The target is competence protein ComFB from Bacillaceae.

Target sequence: MVTNAMERIINDLLDEYKNRLSLTCTCNECLDDILALTLNGIKPRYVTNPDKVMYVKAEYFDKQQMTSLLVRLAECAKFVSDHPTCKTQTKEHDPYSLPNLS

Starting minibinder sequence: SRRIMRLMRALLRMKNRLVDLHGRTSEAEAEGDYARAERYIDRFFRLLMKRIRTLAELMRAKAAQ

Predicted complex (target, then binder):
Amino acid sequence: MVTNAMERIINDLLDEYKNRLSLTCTCNECLDDILALTLNGIKPRYVTNPDKVMYVKAEYFDKQQMTSLLVRLAECAKFVSDHPTCKTQTKEHDPYSLPNLS
Amino acid sequence: SRRIMRLMRALLRMKNRLVDLHGRTSEAEAEGDYARAERYIDRFFRLLMKRIRTLAELMRAKAAQ
Repeated sequence: MVTNAMERIINDLLDEYKNRLSLTCTCNECLDDILALTLNGIKPRYVTNPDKVMYVKAEYFDKQQMTSLLVRLAECAKFVSDHPTCKTQTKEHDPYSLPNLS
Repeated sequence: SRRIMRLMRALLRMKNRLVDLHGRTSEAEAEGDYARAERYIDRFFRLLMKRIRTLAELMRAKAAQ
């Protein structure tokens, strides 16, 4: 089965560091938005065997490359946190939320 | 402009420092010194958040140009 190895690599980074990314929401929709935005700005690495994902990950043994992935992930996480699309964050708003002071 | 050039140089210096901190984190983990690794990764994320703010500042400066 053909898979993009970067999906596993980025998902593992997000899973490892999500508590440090200052996320405003960790629902699956927001996490998927972060993953998609991150993946769309990096070169995909397709493999035909899941075991070969480890060989692609070994290419990122160079800390400059792995750090660049993490920097991009953090930028995407910040963007999604500032522009949420999930219902819990978009505050589809109650038009009756004007202050009631009585 | 001079403001934009200073911001770009700062972003580059921060990126180089981020690479160094991430590498030191990995070295500490490989040695089993998880307390030191934790201190390095904390510094890494504090600098990374500062760099994201600096990037926003650069984008604003370029938009005002």

All structures and binding effects described here are computed predictions, and none has been measured.

## Design 1

Q: The binder's K15 hydrogen-bonds to target S68 and rests against S68 and V71, while its L55 only grazes target E75. What does K15R+L55F do?

A: The pair is predicted to be very damaging. Neither new residue holds a steady contact, and binder R51 loses its salt bridge to target E75. Keeping a positive charge at position 15 does not preserve the contacts here, though either swap could be responsible.

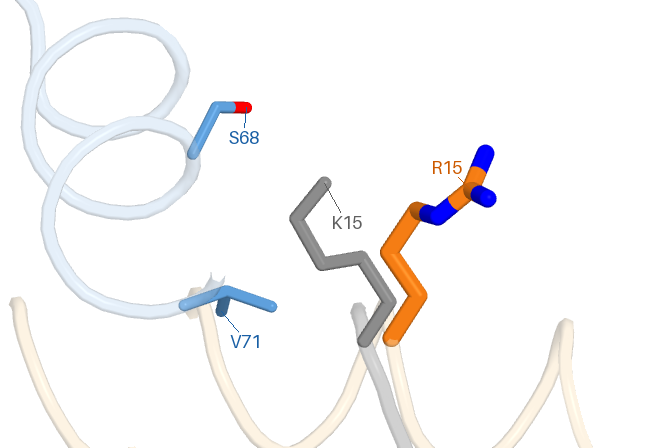
K15R beside target S68 and V71, with the old side chain gray, the new one orange and target residues blue. Throughout, dashed lines are the polar contacts of just the one model drawn; some don't hold up in repeat predictions, and the text doesn't count them.

## Design 2

Q: On the binder's second helix, F44 lies against target T67 and L70. How does F44A compare with the starting design?

A: It is far less likely to bind, by the model, and no reliable bound structure emerges. Alanine keeps only a methyl group, so it probably leaves a gap where the ring met the target.

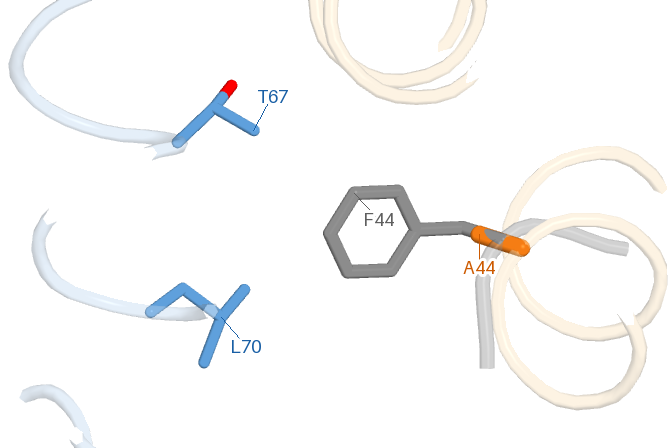
F44A laid onto the earlier design's pose, with target T67 and L70.

## Design 3

Q: Binder V19 sits against target K63, Q64 and T67, and binder I41 touches target Y17. What follows from V19E+I41V?

A: These swaps are predicted to be severely damaging, and the binder's placement becomes uncertain. Burying a charge in valine's snug site may be costly, but that cannot be separated from the shortening of residue 41.

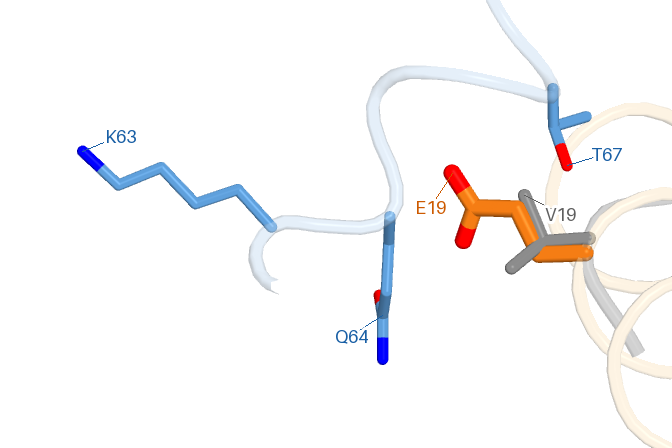
V19E with target K63, Q64 and T67.

## Design 4

Q: The ring of binder F45 contacts target Y17, R20 and L70. What happens when F45Y adds a hydroxyl?

A: By the model, binding becomes much less likely. There is no trustworthy complex to inspect, but the hydroxyl may lack room or a hydrogen-bond partner among these residues.

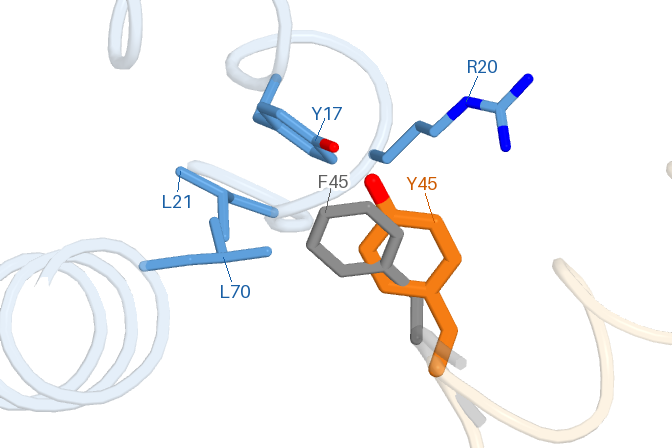
F45Y among target Y17, R20, L21 and L70.

## Design 5

Q: L18, on the binder's first helix, only brushes target T67 and V71. How does the larger side chain of L18W fare?

A: The swap is predicted to be highly damaging, leaving no dependable binding arrangement. Light contact need not mean spare room, and tryptophan may crowd either the target or the binder's own helices.

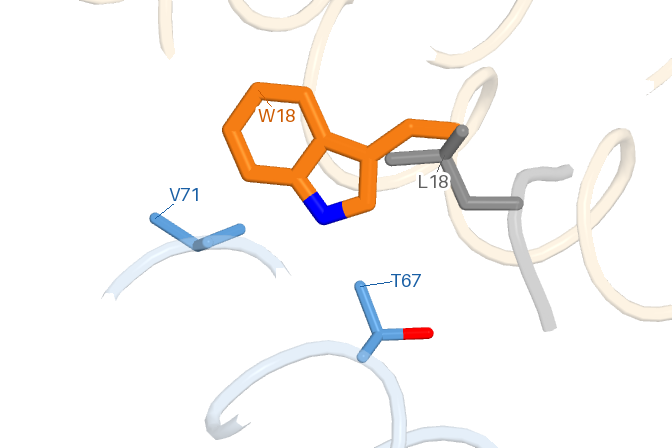
L18W near target T67 and V71.

## Design 6

Q: F44I puts a different hydrophobic residue where the binder's ring meets target T67 and L70. What is the effect?

A: This design is far less likely to bind, by the model, which cannot place it with confidence. Hydrophobicity alone seems insufficient, perhaps because branched isoleucine lacks phenylalanine's reach and flat face.

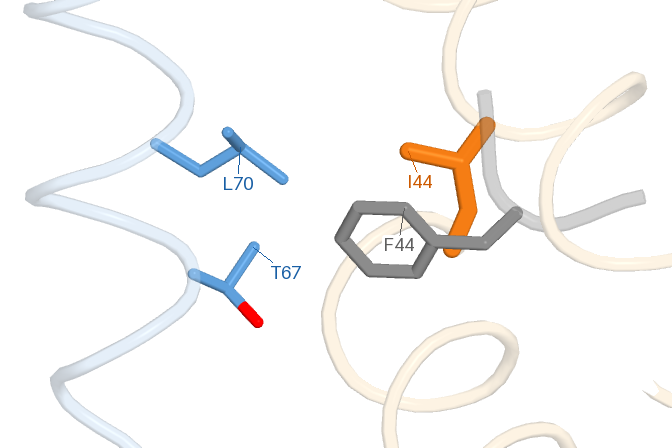
F44I with target T67 and L70.

## Design 7

Q: K15G+F44Y removes the binder side chain touching target S68 and V71, and adds a hydroxyl to the ring against target T67 and L70. How does it compare?

A: The combination is predicted to be strongly damaging, with no clear bound geometry. Glycine may loosen the first helix, and the hydroxyl may fit poorly, but the two effects are not isolated.

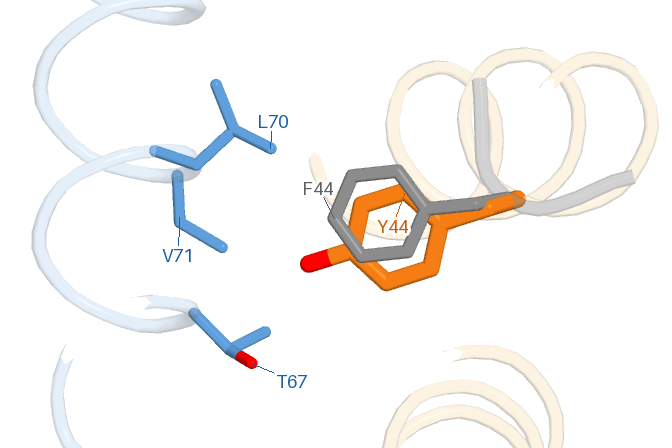
F44Y with target T67, L70 and V71.

## Design 8

Q: Binder V19 meets target K63, Q64 and T67, while binder F44 meets T67 and L70. What comes of enlarging both with V19M+F44W?

A: Binding is much less likely, by the model, and the complex is poorly defined. Both residues adjoin target T67, so overcrowding by one or both replacements is plausible.

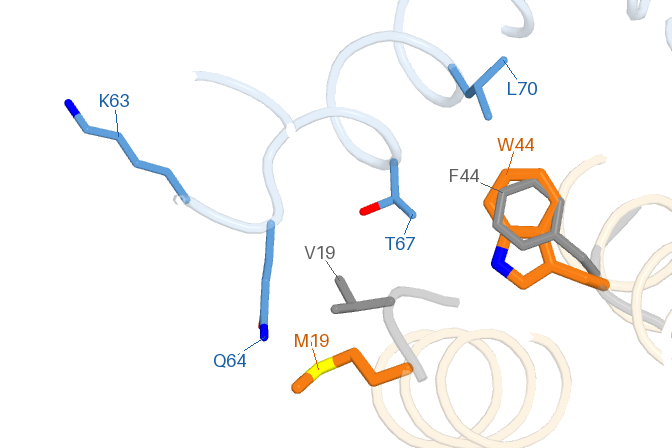
V19M+F44W with target K63, Q64, T67 and L70.

## Design 9

Q: K15E reverses the charge of the binder residue that hydrogen-bonds to target S68 and leans on V71. What results?

A: The reversal is predicted to be very damaging. E15 hardly reaches target S68, and a new contact between binder F45 and target L21 does not compensate. A negative charge may be unwelcome beside this target helix, which also carries E75.

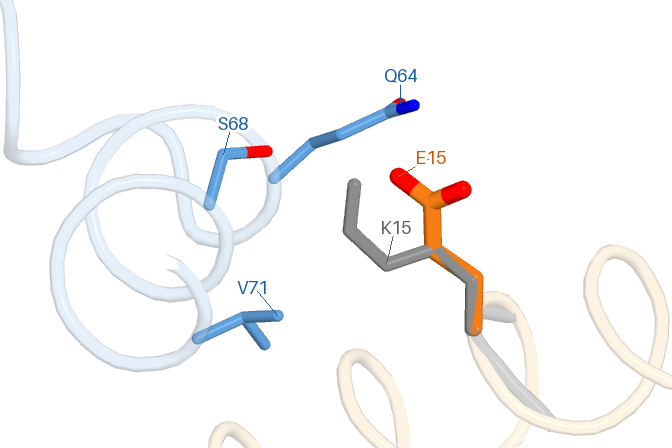
K15E with target Q64, S68 and V71.

## Design 10

Q: Binder D42 forms a salt bridge with target R20. What happens when D42N removes the charge but keeps the shape?

A: The swap is predicted to be tolerated, with about the same result as before. N42 hydrogen-bonds to target R20, suggesting that a neutral polar partner suffices. The starting design remains the running best.

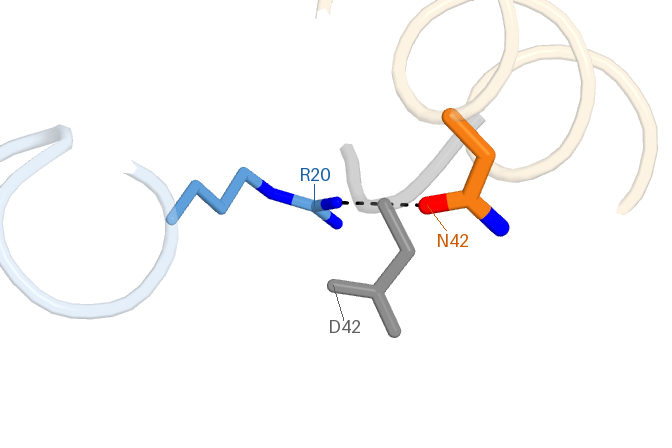
D42N beside target R20.

## Design 11

Q: Binder L48 nestles against target V71 and A74. How does L48Q, of similar size, perform?

A: It makes the design far less likely to bind, by the model, and yields no convincing placement. Valine and alanine side chains offer no hydrogen bonds, so glutamine's amide would probably give up water for nothing in return.

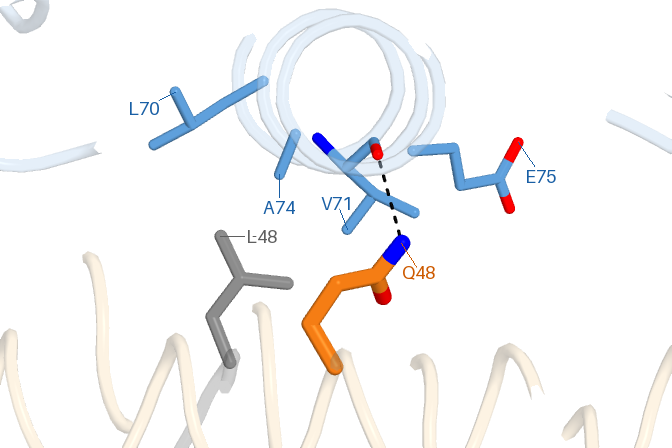
L48Q with target L70, V71, A74 and E75.

## Design 12

Q: Binder S26 makes only glancing contact with target K63, as binder L55 does with target E75. What does S26M+L55K bring?

A: The pair is predicted to be advantageous, and this design becomes the running best. M26 rests against target K63, and K55 forms a salt bridge with target E75. Methionine's longer reach and lysine's complementary charge could each help, though neither is tested alone. Both swaps are carried forward.

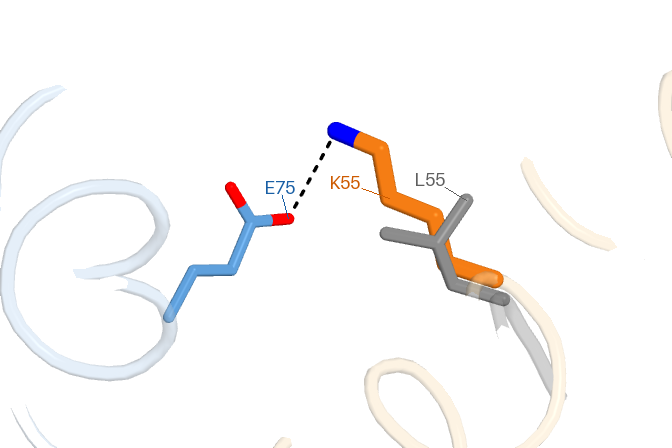
L55K beside target E75.

## Design 13

Q: In the new running best, D42 still pairs with target R20, and binder R53 has no lasting target contact. What does D42N+R53K do?

A: The design is about equally likely to bind, by the model, and is not kept. N42 again hydrogen-bonds to target R20, while K53 stays clear of the interface. Both conservative swaps appear to preserve what their positions need.

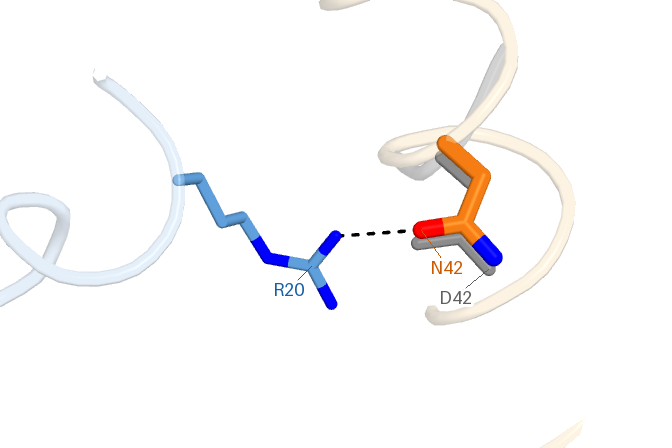
D42N with target R20.

## Design 14

Q: Binder I41 lies against target Y17. What happens when I41E replaces this hydrophobic residue with an acidic one?

A: The swap is predicted to be advantageous and joins the running best. E41 lies along target R20 and forms a salt bridge with it, while binder E38 gives up its own bridge to R20. Binder H22 gains contact with target K63 but loses its hydrogen bond to T67, and binder F45 loses contact with target L70. Position 41 may simply be better placed than 38 to engage the arginine.

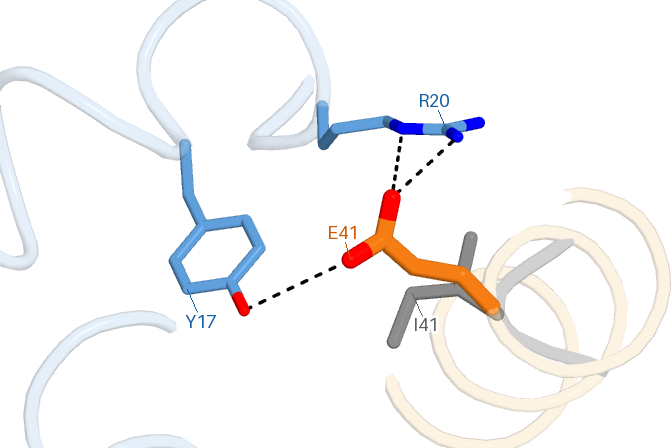
I41E with target Y17 and R20.

## Design 15

Q: Binder L12 has no steady partner on the target, while binder H22 touches target K63 and M66. How does L12R+H22M fare?

A: These swaps are predicted to be tolerated, leaving the running best unchanged. R12 makes no stable contact, and M22 keeps histidine's partners, so packing may matter more than the ring there. Binder M26 also reaches target F61, D62 and M66, but the added contacts bring no clear benefit.

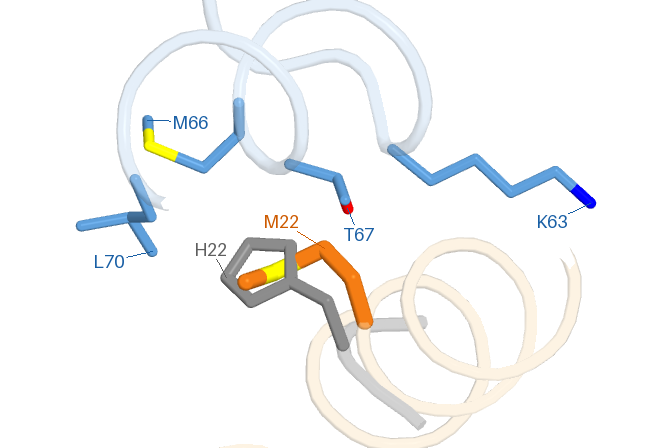
H22M with target K63, M66, T67 and L70.

## Design 16

Q: Binder K15 now rests against target T67 and S68 and hydrogen-bonds to S68. What is the effect of K15Q?

A: By the model, binding is about as likely as before, and the running best keeps lysine. Q15 only skims target T67, S68 and V71. Neither the positive charge nor a steady hydrogen bond appears essential in this design.

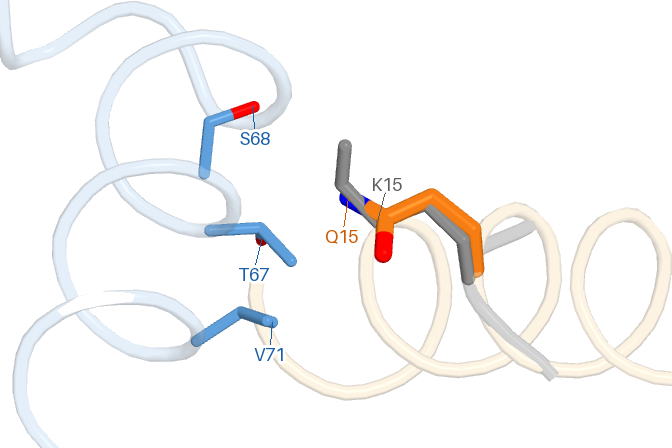
K15Q with target T67, S68 and V71.

## Design 17

Q: K15L places a hydrophobic side chain at the same binder site, where lysine meets target T67 and S68. How does it compare?

A: The swap is predicted to be damaging. L15 merely grazes target V71, and binder E41 no longer packs closely against target R20. Since glutamine is tolerated with similarly light contact, the site may prefer a polar residue that is comfortable in water.

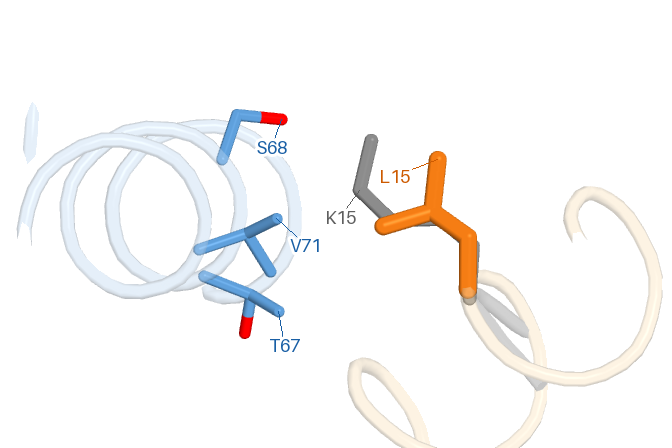
K15L with target T67, S68 and V71.

## Design 18

Q: Binder F44 covers target T67 and L70, and binder L48 covers target V71 and A74. What if F44V+L48W shrinks the first and enlarges the second?

A: The design is much less likely to bind, by the model, and has no reliable bound structure. Bulk added a helical turn away probably cannot replace the lost ring and may clash on its own, though the swaps are not separated.

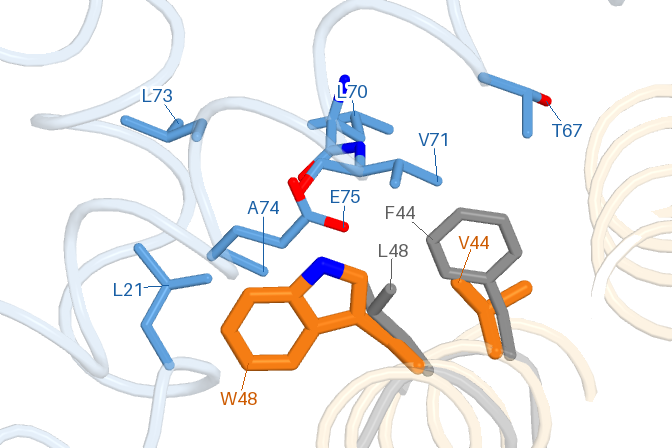
F44V+L48W laid onto the earlier design's pose, with target residues including T67, L70, V71 and A74.

## Design 19

Q: Binder E38 now only brushes target R20, while binder K55 forms a salt bridge with target E75. What does E38R+K55M do?

A: The pair is predicted to be severely damaging. Neither new residue keeps a steady target contact. Binder H22 trades its contact with target K63 for a hydrogen bond to T67, and binder E41 loses its packing against target R20. The missing salt bridge, repulsion between binder R38 and target R20, or both could explain the result.

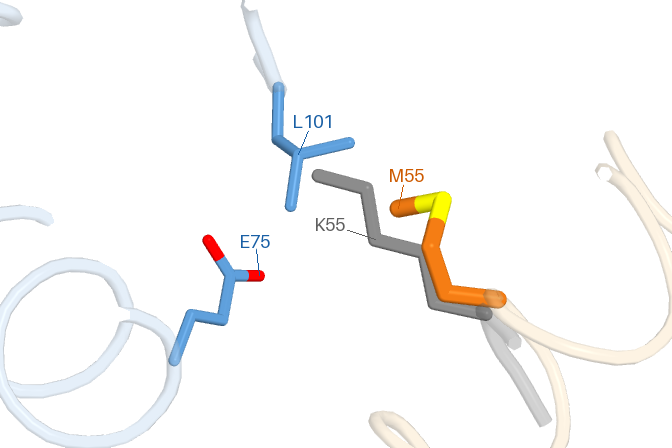
K55M with target E75 and L101.

## The overall best

Design 14, which carries S26M+I41E+L55K, is the best of the series. By the model, it is far more likely to bind than the starting design, and its interface is predicted with confidence.

Final sequence: SRRIMRLMRALLRMKNRLVDLHGRTMEAEAEGDYARAERYEDRFFRLLMKRIRTKAELMRAKAAQ

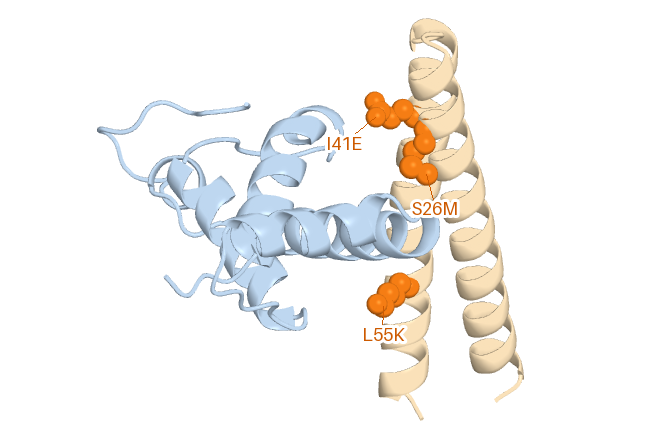
The whole final complex, with the target pale blue, the binder pale orange and the side chains of S26M+I41E+L55K as orange spheres.

## What this target wants from a binder

The predictions favor a closely fitted hydrophobic center on the binder's second helix: F44 against target T67 and L70, F45 against target Y17 and R20, and L48 against target V71 and A74. Binder M49 extends this surface to target L21, and binder I52 to target A74, E75 and K78. On the first helix, V19, H22 and M26 gather around target K63, with methionine also acceptable at position 22.

Around that center, the predictions favor complementary charges. Target R20 suits glutamate at binder position 41 and either aspartate or asparagine at 42. Target E75 pairs with lysine at binder position 55, whose predicted benefit is seen only together with M26. At position 15, near target S68, lysine or glutamine fares best.

The predictions argue against alanine or isoleucine at binder position 44, tyrosine at 45, glutamine at 48, tryptophan at 18, and glutamate or leucine at 15. Replacing V19, putting other rings at 44 or placing a positive charge at 38 also looks risky, although that evidence comes only from paired swaps.